The target is an HPt domain-containing protein from Aliidiomarina.

Target sequence: MQGKDAQLDTELLQQYVEILGKEGIAASFITFESMCPQYLQELHGLMGLENETAIRQCAHKMKGSCRSLGFIRLGQSMEVIEKEQWTMAQLEARVSAWGPMMHEDIAAAKAWLANQT

Starting nanobody, numbered sequentially: QVQLVESGGGVVQPGRSLRLSCAASGSIGSIRFVGWYRQAPGKQRELVASIFVAIGAPNYADSVKGRFTISRDNSKNTMYLQMNSLKPEDTAVYYCYALVEDEDDGRSGSSDLYWGQGTQVTVSS

Co-folded model of the target and the binder:
């Protein structure tokens, strides 16, 4: 429950700071933030169609984007959708919780970055 | 584990174009992040361009914005740097690099950074 529930992969983010500088990774957080509404819109549309295969494929794509920027628990939540068994009610609850969690975790990533030297 | 091989460097006149390639081979896994650095003699290594593969978010140094474009061919594990309107100030050894994810449950920490050996770009009249 510990490492899988971690908010940020700060070791990875530190590597990015070394490679890109703070400004470079900050720009990538902004791009990710702009993509999230599109992902959620796509996922909600697929849920309305009850297309489970496409839902899992969308979750796989979202997981990749999250992990690439060190958003651990956001990615883990999408992995549950991608790989586990769920009902539509469970799916809806998870997707509804993901939005607020995403805003919280992006804010945390930006705050973490602001404290780097 | 992972090998990166640059190609496409050479000598060109100012105002001309070059296209660099970086081919990845070996135990490739999931590539998270790729990019290009350059280093001129007596200068610090400078980030040129990078891209987060999963989100398609390119980043460019101010000195190359609008002139250079980073891209990828996912099917060939090859990334490119298109360099247009080249200037003498672009003369450097260009290195590609890649951050490759260890496929370990998406938990923190396990990414390895790999570098190519470099390719020379010389812009001179």
């Amino acid at each position: 429950m510990q490492g899988k529930d971690a908010q940020l992969d700060t070791e990875l983010l530190q590597q990015y700071v070394e490679i890109l500088g703070k400004e470079g990774i900050a720009a990538s957080f902004i791009t990710f933030e702009s993509m999230c509404p599109q992902y959620l819109q796509e996922l909600h549309g697929l849920m309305g169609l009850e297309n489970e295969t496409a839902i899992r494929q969308c979750a796989h794509k979202m997981k990749g984007s999250c992990r690439s920027l060190g958003f651990i628990r956001l990615g883990q939540s999408m992995e549950v959708i991608e790989k586990e068994q769920w009902t539509m009610a469970q799916l809806e609850a998870r997707v509804s919780a993901w939005g607020p969690m995403m805003h919280e975790d992006i804010a945390a990533a930006k705050a973490w970055l602001a404290n780097q030297t | 584990q992972v090998q990166l091989v640059e190609s496409g460097g050479g000598v060109v006149q100012p105002g001309r174009s070059l296209r660099l390639s970086c081919a990845a081979s070996g135990s490739i896994g999931s590539i998270r992040f790729v990019g290009w650095y350059r280093q001129a003699p007596g200068k610090q290594r400078e980030l040129v361009a990078s891209i987060f593969v999963a989100i398609g978010a390119p980043n460019y140094a101010d000195s190359v914005k609008g002139r250079f474009t980073i891209s990828r061919d996912n099917s060939k594990n090859t990334m490119y740097l298109q360099m247009n309107s080249l200037k003498p100030e672009d003369t450097a050894v260009y290195y590609c690099y890649a951050l490759v994810e260890d496929e370990d449950d998406g938990r923190s920490g396990s990414s390895d950074l790999y570098w190519g050996q470099g390719t020379q770009v010389t812009v001179s009249s």

Nothing was measured in the lab, and every structure and effect reported here is a computational prediction.

## Step 1: S50D/L113Q

The binder's S50, in CDR2, grazed target L20, while L113, in CDR3, had no stable contact. S50D/L113Q ranked lower than the starting design and was dropped. The model could not place the variant confidently, so the cause is uncertain, although a charge beside a leucine may be costly to bury.

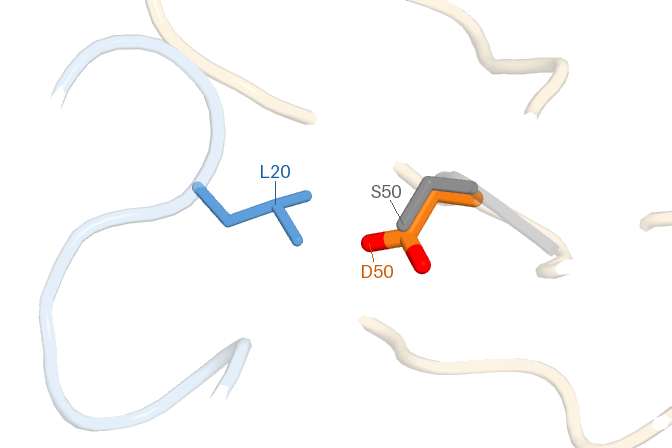
S50D near target L20, with the old side chain in gray, the new one in orange and target residues in blue. Only one of the repeated predictions is pictured each time, with dashes for its possible hydrogen bonds; the text goes by what most predictions agree on, which may be fewer bonds.

## Step 2: S50G/F52W

Binder S50 was changed together with its CDR2 neighbor F52, which lay against target Y16, L20, I25, S28 and L69. The calculation disfavored S50G/F52W, and the starting design was kept. G50 made no lasting contact. W52 hydrogen-bonded to target S28 and retained Y16 and L20 but lost I25 and L69, while binder F33 lost target Y16 and I19. The larger ring may have fitted this mostly nonpolar site poorly, though the glycine could also have contributed.

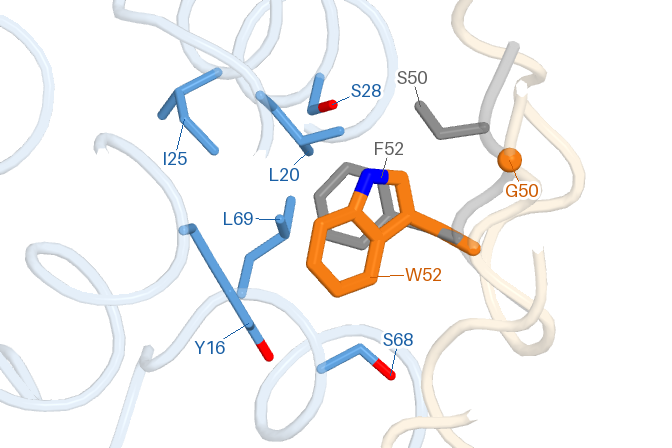
F52W and S50G with target Y16, L20, I25, S28, S68 and L69.

## Step 3: I55A/L113V

In CDR2, binder I55 rested on target M35, S65 and L69, whereas binder L113 had no regular partner. I55A/L113V was a much poorer predicted binder and was discarded. No reliable pose emerged. Shortening a well-packed isoleucine to alanine is the likelier cause, but the two changes were not separated.

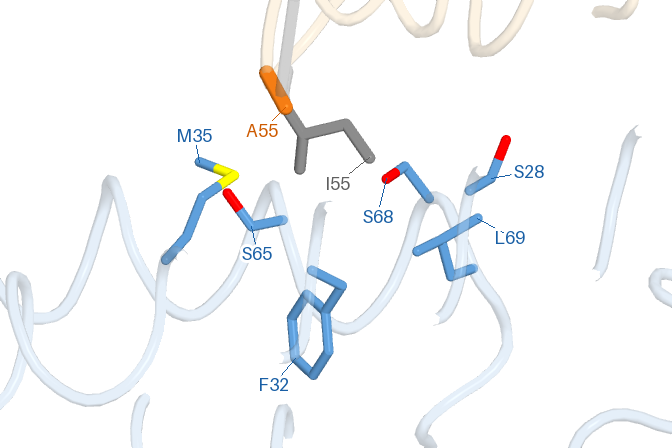
I55A, overlaid on the earlier design's pose, with target S28, F32, M35, S65, S68 and L69.

## Step 4: G106D

Binder G106, in CDR3, only brushed target R67 and I72. G106D was predicted to be tolerated without benefit and was not retained. The aspartate formed no salt bridge with R67, nor any other persistent contact. Binder R32 and A54 gained packing on target S68 and S65, respectively, to no evident effect.

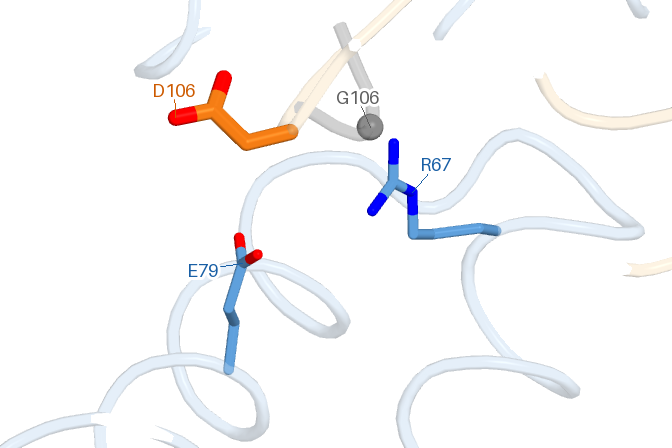
G106D with target R67 and E79.

## Step 5: L99F/L113M

Both changes lay in CDR3, where binder L99 touched target Y16 and L113 had no consistent contact. L99F/L113M ranked higher and became the current lead. F99 spanned target L12, Q15, Y16 and I19, and M113 reached I19. Binder I55 gained target S28, N59 gained G24 and S111 hydrogen-bonded to Q15, while binder R32 lost L12. The broad phenyl ring and flexible methionine probably covered more of the nonpolar face of this target helix.

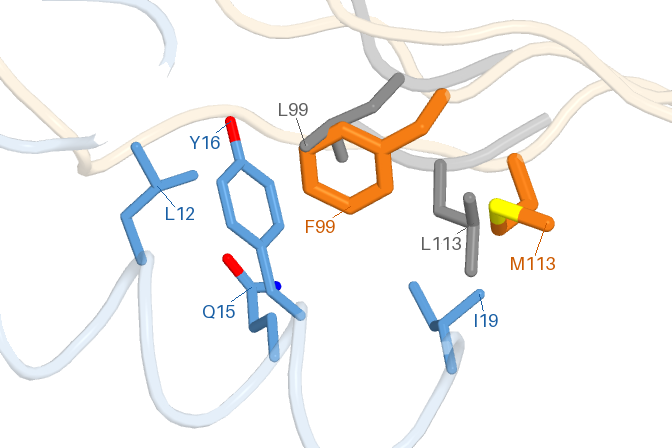
L99F and L113M with target L12, Q15, Y16 and I19.

## Step 6: E103D/M113L

In the binder's CDR3, E103 had no stable partner and M113 lay on target I19. E103D/M113L ranked about level with the current lead, which stayed in place. D103 was likewise unengaged, and the restored leucine also reached I19. Either nonpolar side chain therefore seemed adequate at 113, suggesting that F99 supplied most of the gain in step 5.

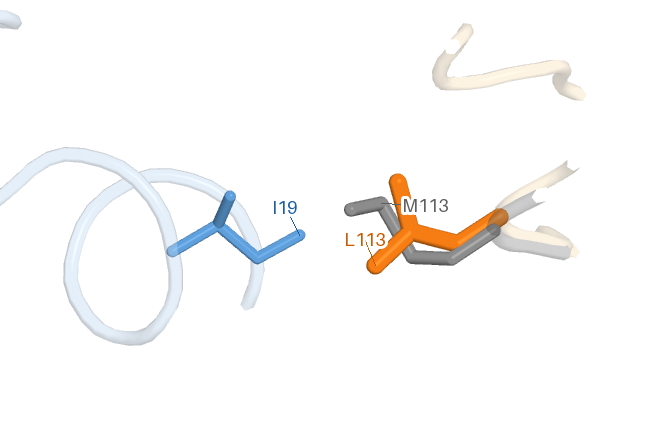
M113L beside target I19.

## Step 7: F99Y/E101D

Binder F99 covered target L12, Q15, Y16 and I19, and nearby E101 barely reached L12. F99Y/E101D was expected to hurt and was set aside. Y99 kept L12, Y16 and I19 and hydrogen-bonded to target Q15, while binder S111 lost its bond to Q15. D101 had no firm contact, and binder R32 gained a hydrogen bond to the backbone of target R67. The added hydroxyl may merely have replaced an existing bond while making the ring costlier to bury, but the shorter acid could share the blame.

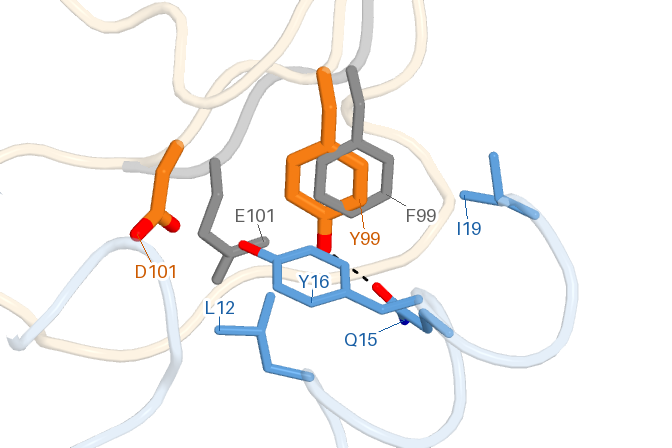
F99Y and E101D with target L12, Q15, Y16 and I19.

## Step 8: F33I/A54T

The binder's F33, in CDR1, packed against target Y16, I19 and L20, and A54, in CDR2, skimmed G64, S65 and S68. F33I/A54T was a poorer predicted binder, leaving the current lead unchanged. I33 kept Y16 and L20 but not I19, which binder Y97 picked up. T54 packed against target G64 and hydrogen-bonded to S68. Isoleucine, branched close to the backbone, may have lacked the right shape, or threonine may have crowded the target helix.

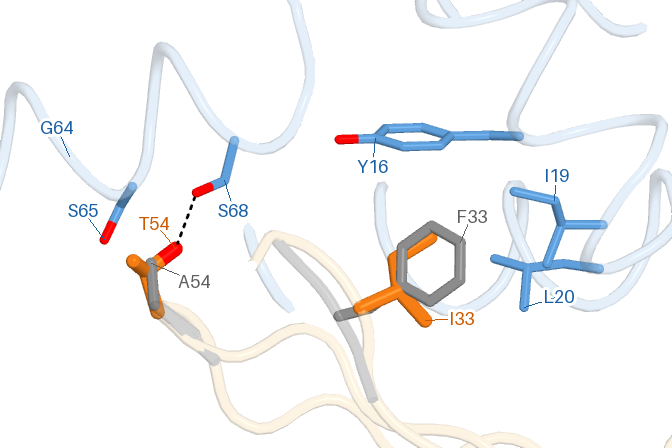
A54T and F33I with target Y16, I19, L20, G64, S65 and S68.

## Step 9: F33L/S111R

Binder F33, lying on target Y16, I19 and L20, was changed alongside CDR3 residue S111, which hydrogen-bonded to Q15. F33L/S111R was predicted to be advantageous and took over as the current lead. L33 preserved all of the phenylalanine's partners, so an aromatic ring appeared unnecessary there. R111 formed a salt bridge with target D9, in a loop, and lay along L12 and Q15. Binder Y97 gained target I19, and I55 lost S28. Arginine plausibly suited the site by combining a long aliphatic stem with a charged tip, although neither change was tested alone.

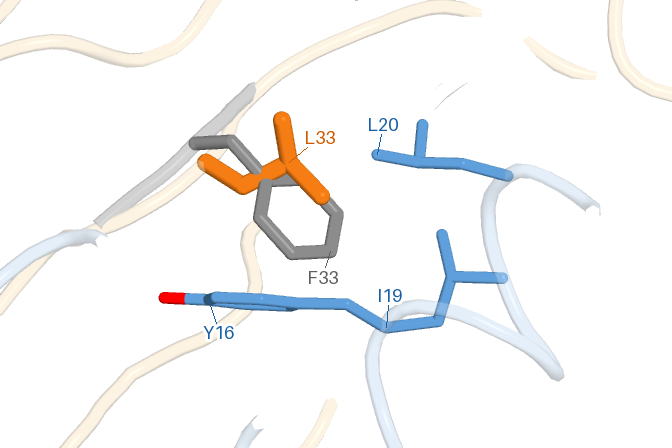
F33L with target Y16, I19 and L20.

## Step 10: F99W

The phenyl ring of binder F99 sat against target L12, Q15, Y16 and I19. F99W ranked lower and was not carried forward. W99 lost L12, binder L33 and Y97 both lost target I19, and binder R111 no longer packed against Q15. The indole was probably too bulky, disturbing the residues around it.

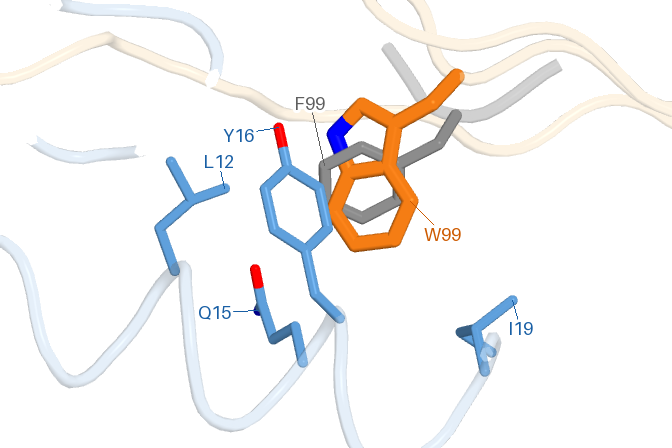
F99W with target L12, Q15, Y16 and I19.

## Step 11: N59G

Binder N59, in CDR2, made only light contact with target G24. The calculation was indifferent to N59G, so asparagine stayed. Glycine had no lasting contact, suggesting that this side chain contributed little.

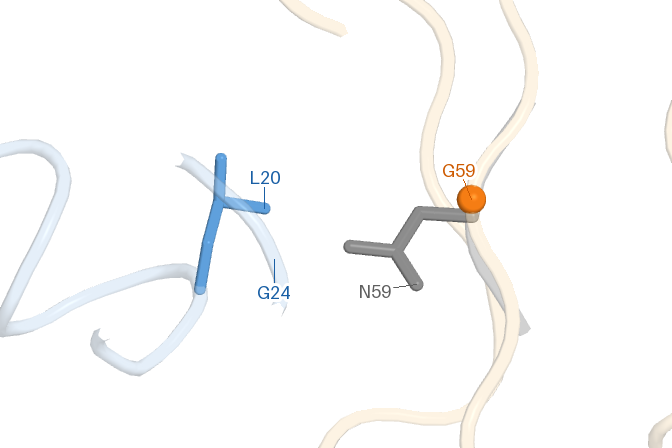
N59G near target L20 and G24.

## Step 12: Y97K

Binder Y97, at the base of CDR3, leaned on target I19. Y97K was predicted to be severely damaging and was rejected. K97 found no stable partner. Binder L33 also lost target I19, F99 lost L12, and binder Y37 lost a hydrogen bond to the I19 backbone. The tyrosine probably supported the whole cluster around I19, a role that a flexible, charged lysine could not fill.

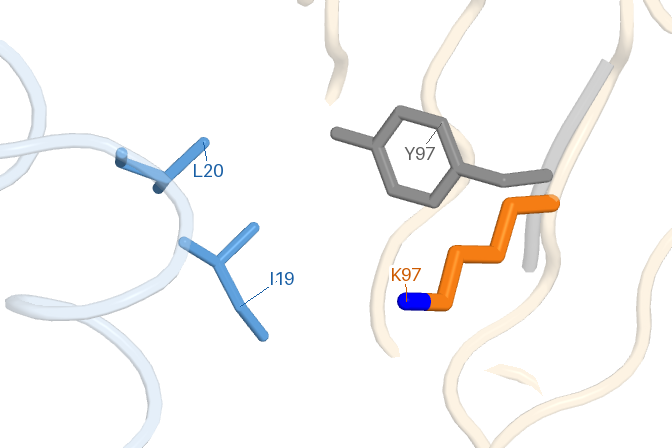
Y97K with target I19 and L20.

## Step 13: R32L

In CDR1, binder R32 loosely touched target Y16, R67 and S68. R32L was favored by the calculation and became the current lead. L32 settled against target S68, and binder R111 exchanged its packing on Q15 for a hydrogen bond. The compact leucine may have fitted better while removing a positive charge from the vicinity of target R67.

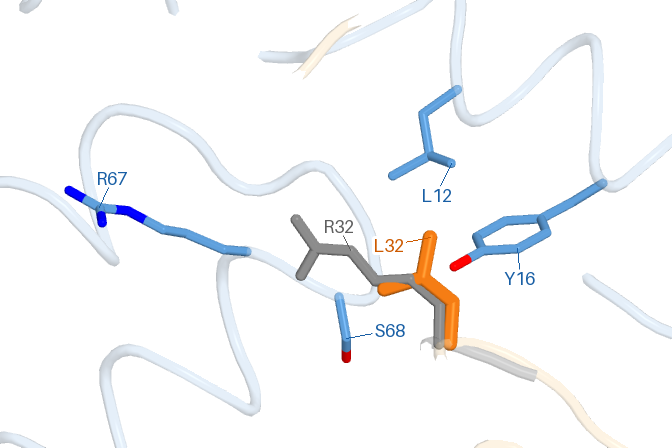
R32L with target L12, Y16, R67 and S68.

## Step 14: D102S

Binder D102, in CDR3, had no persistent contact with the target. D102S was expected neither to help nor to hurt and was not adopted. Serine was equally unengaged, consistent with a position outside the interface.

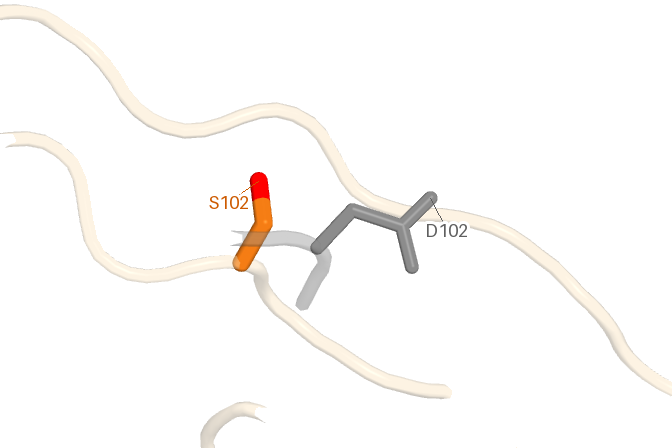
D102S, with no target residue near enough to be drawn.

## Step 15: I55R/R111K

Binder I55 contacted target S28, T31, M35, S65 and L69. Binder R111 paired with target D9, lay on L12 and hydrogen-bonded to Q15. I55R/R111K ranked far lower, and the current lead was retained. R55 kept M35, S65 and L69 but lost S28 and T31, and binder F52 lost target I25. K111 kept the salt bridge and L12 but not the Q15 bond. Placing a charge in the uncharged site around position 55 was probably the larger cost, though the changes were not isolated.

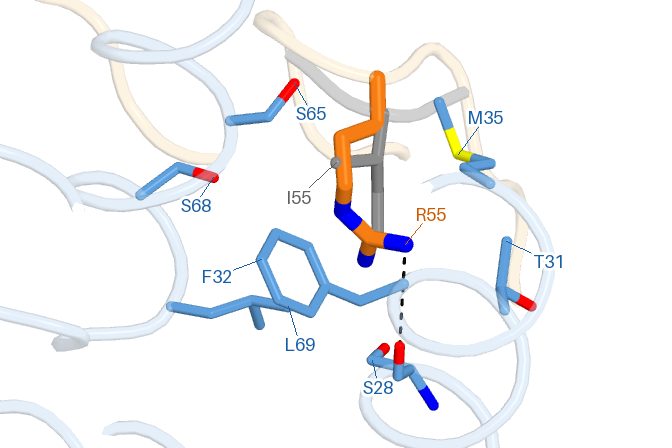
I55R with target S28, T31, F32, M35, S65, S68 and L69.

## Final design and target preferences

The best design, from step 13, carried R32L/F33L/L99F/S111R/L113M. It ranked far higher than the start, with a confidently predicted interface.

Final sequence: QVQLVESGGGVVQPGRSLRLSCAASGSIGSILLVGWYRQAPGKQRELVASIFVAIGAPNYADSVKGRFTISRDNSKNTMYLQMNSLKPEDTAVYYCYAFVEDEDDGRSGSRDMYWGQGTQVTVSS

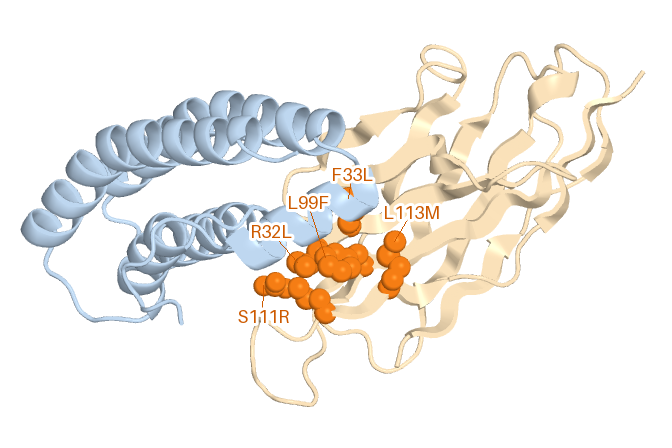
The final complex, with the target in pale blue, the binder in pale orange and side chains that differ from the start as orange spheres.

The predictions favor closely fitted nonpolar side chains over two adjoining helical surfaces. The first, target L12, Y16, I19 and L20, was covered by binder L33, framework L47, Y97, F99 and M113. Single changes supported tyrosine over lysine at 97 and phenylalanine over tryptophan at 99. Paired changes suggested that leucine or phenylalanine can serve at 33, and leucine or methionine at 113.

The second surface, including target I25, S28, T31, M35 and L69, was covered mainly by binder F52 and I55. Both appear worth preserving, although they were only altered in pairs with other residues. At the margins, the calculation favors leucine over arginine at binder position 32, beside target S68, and appears to favor arginine at 111, within reach of target D9 and Q15.

The predictions argue against charges on the nonpolar surfaces, oversized rings and truncation of I55. New hydrogen bonds at binder positions 52, 54 and 99 all arose in lower-ranked variants, so such a bond alone is no sign of improvement. The changes tried at binder positions 59, 102, 103 and 106 made little predicted difference.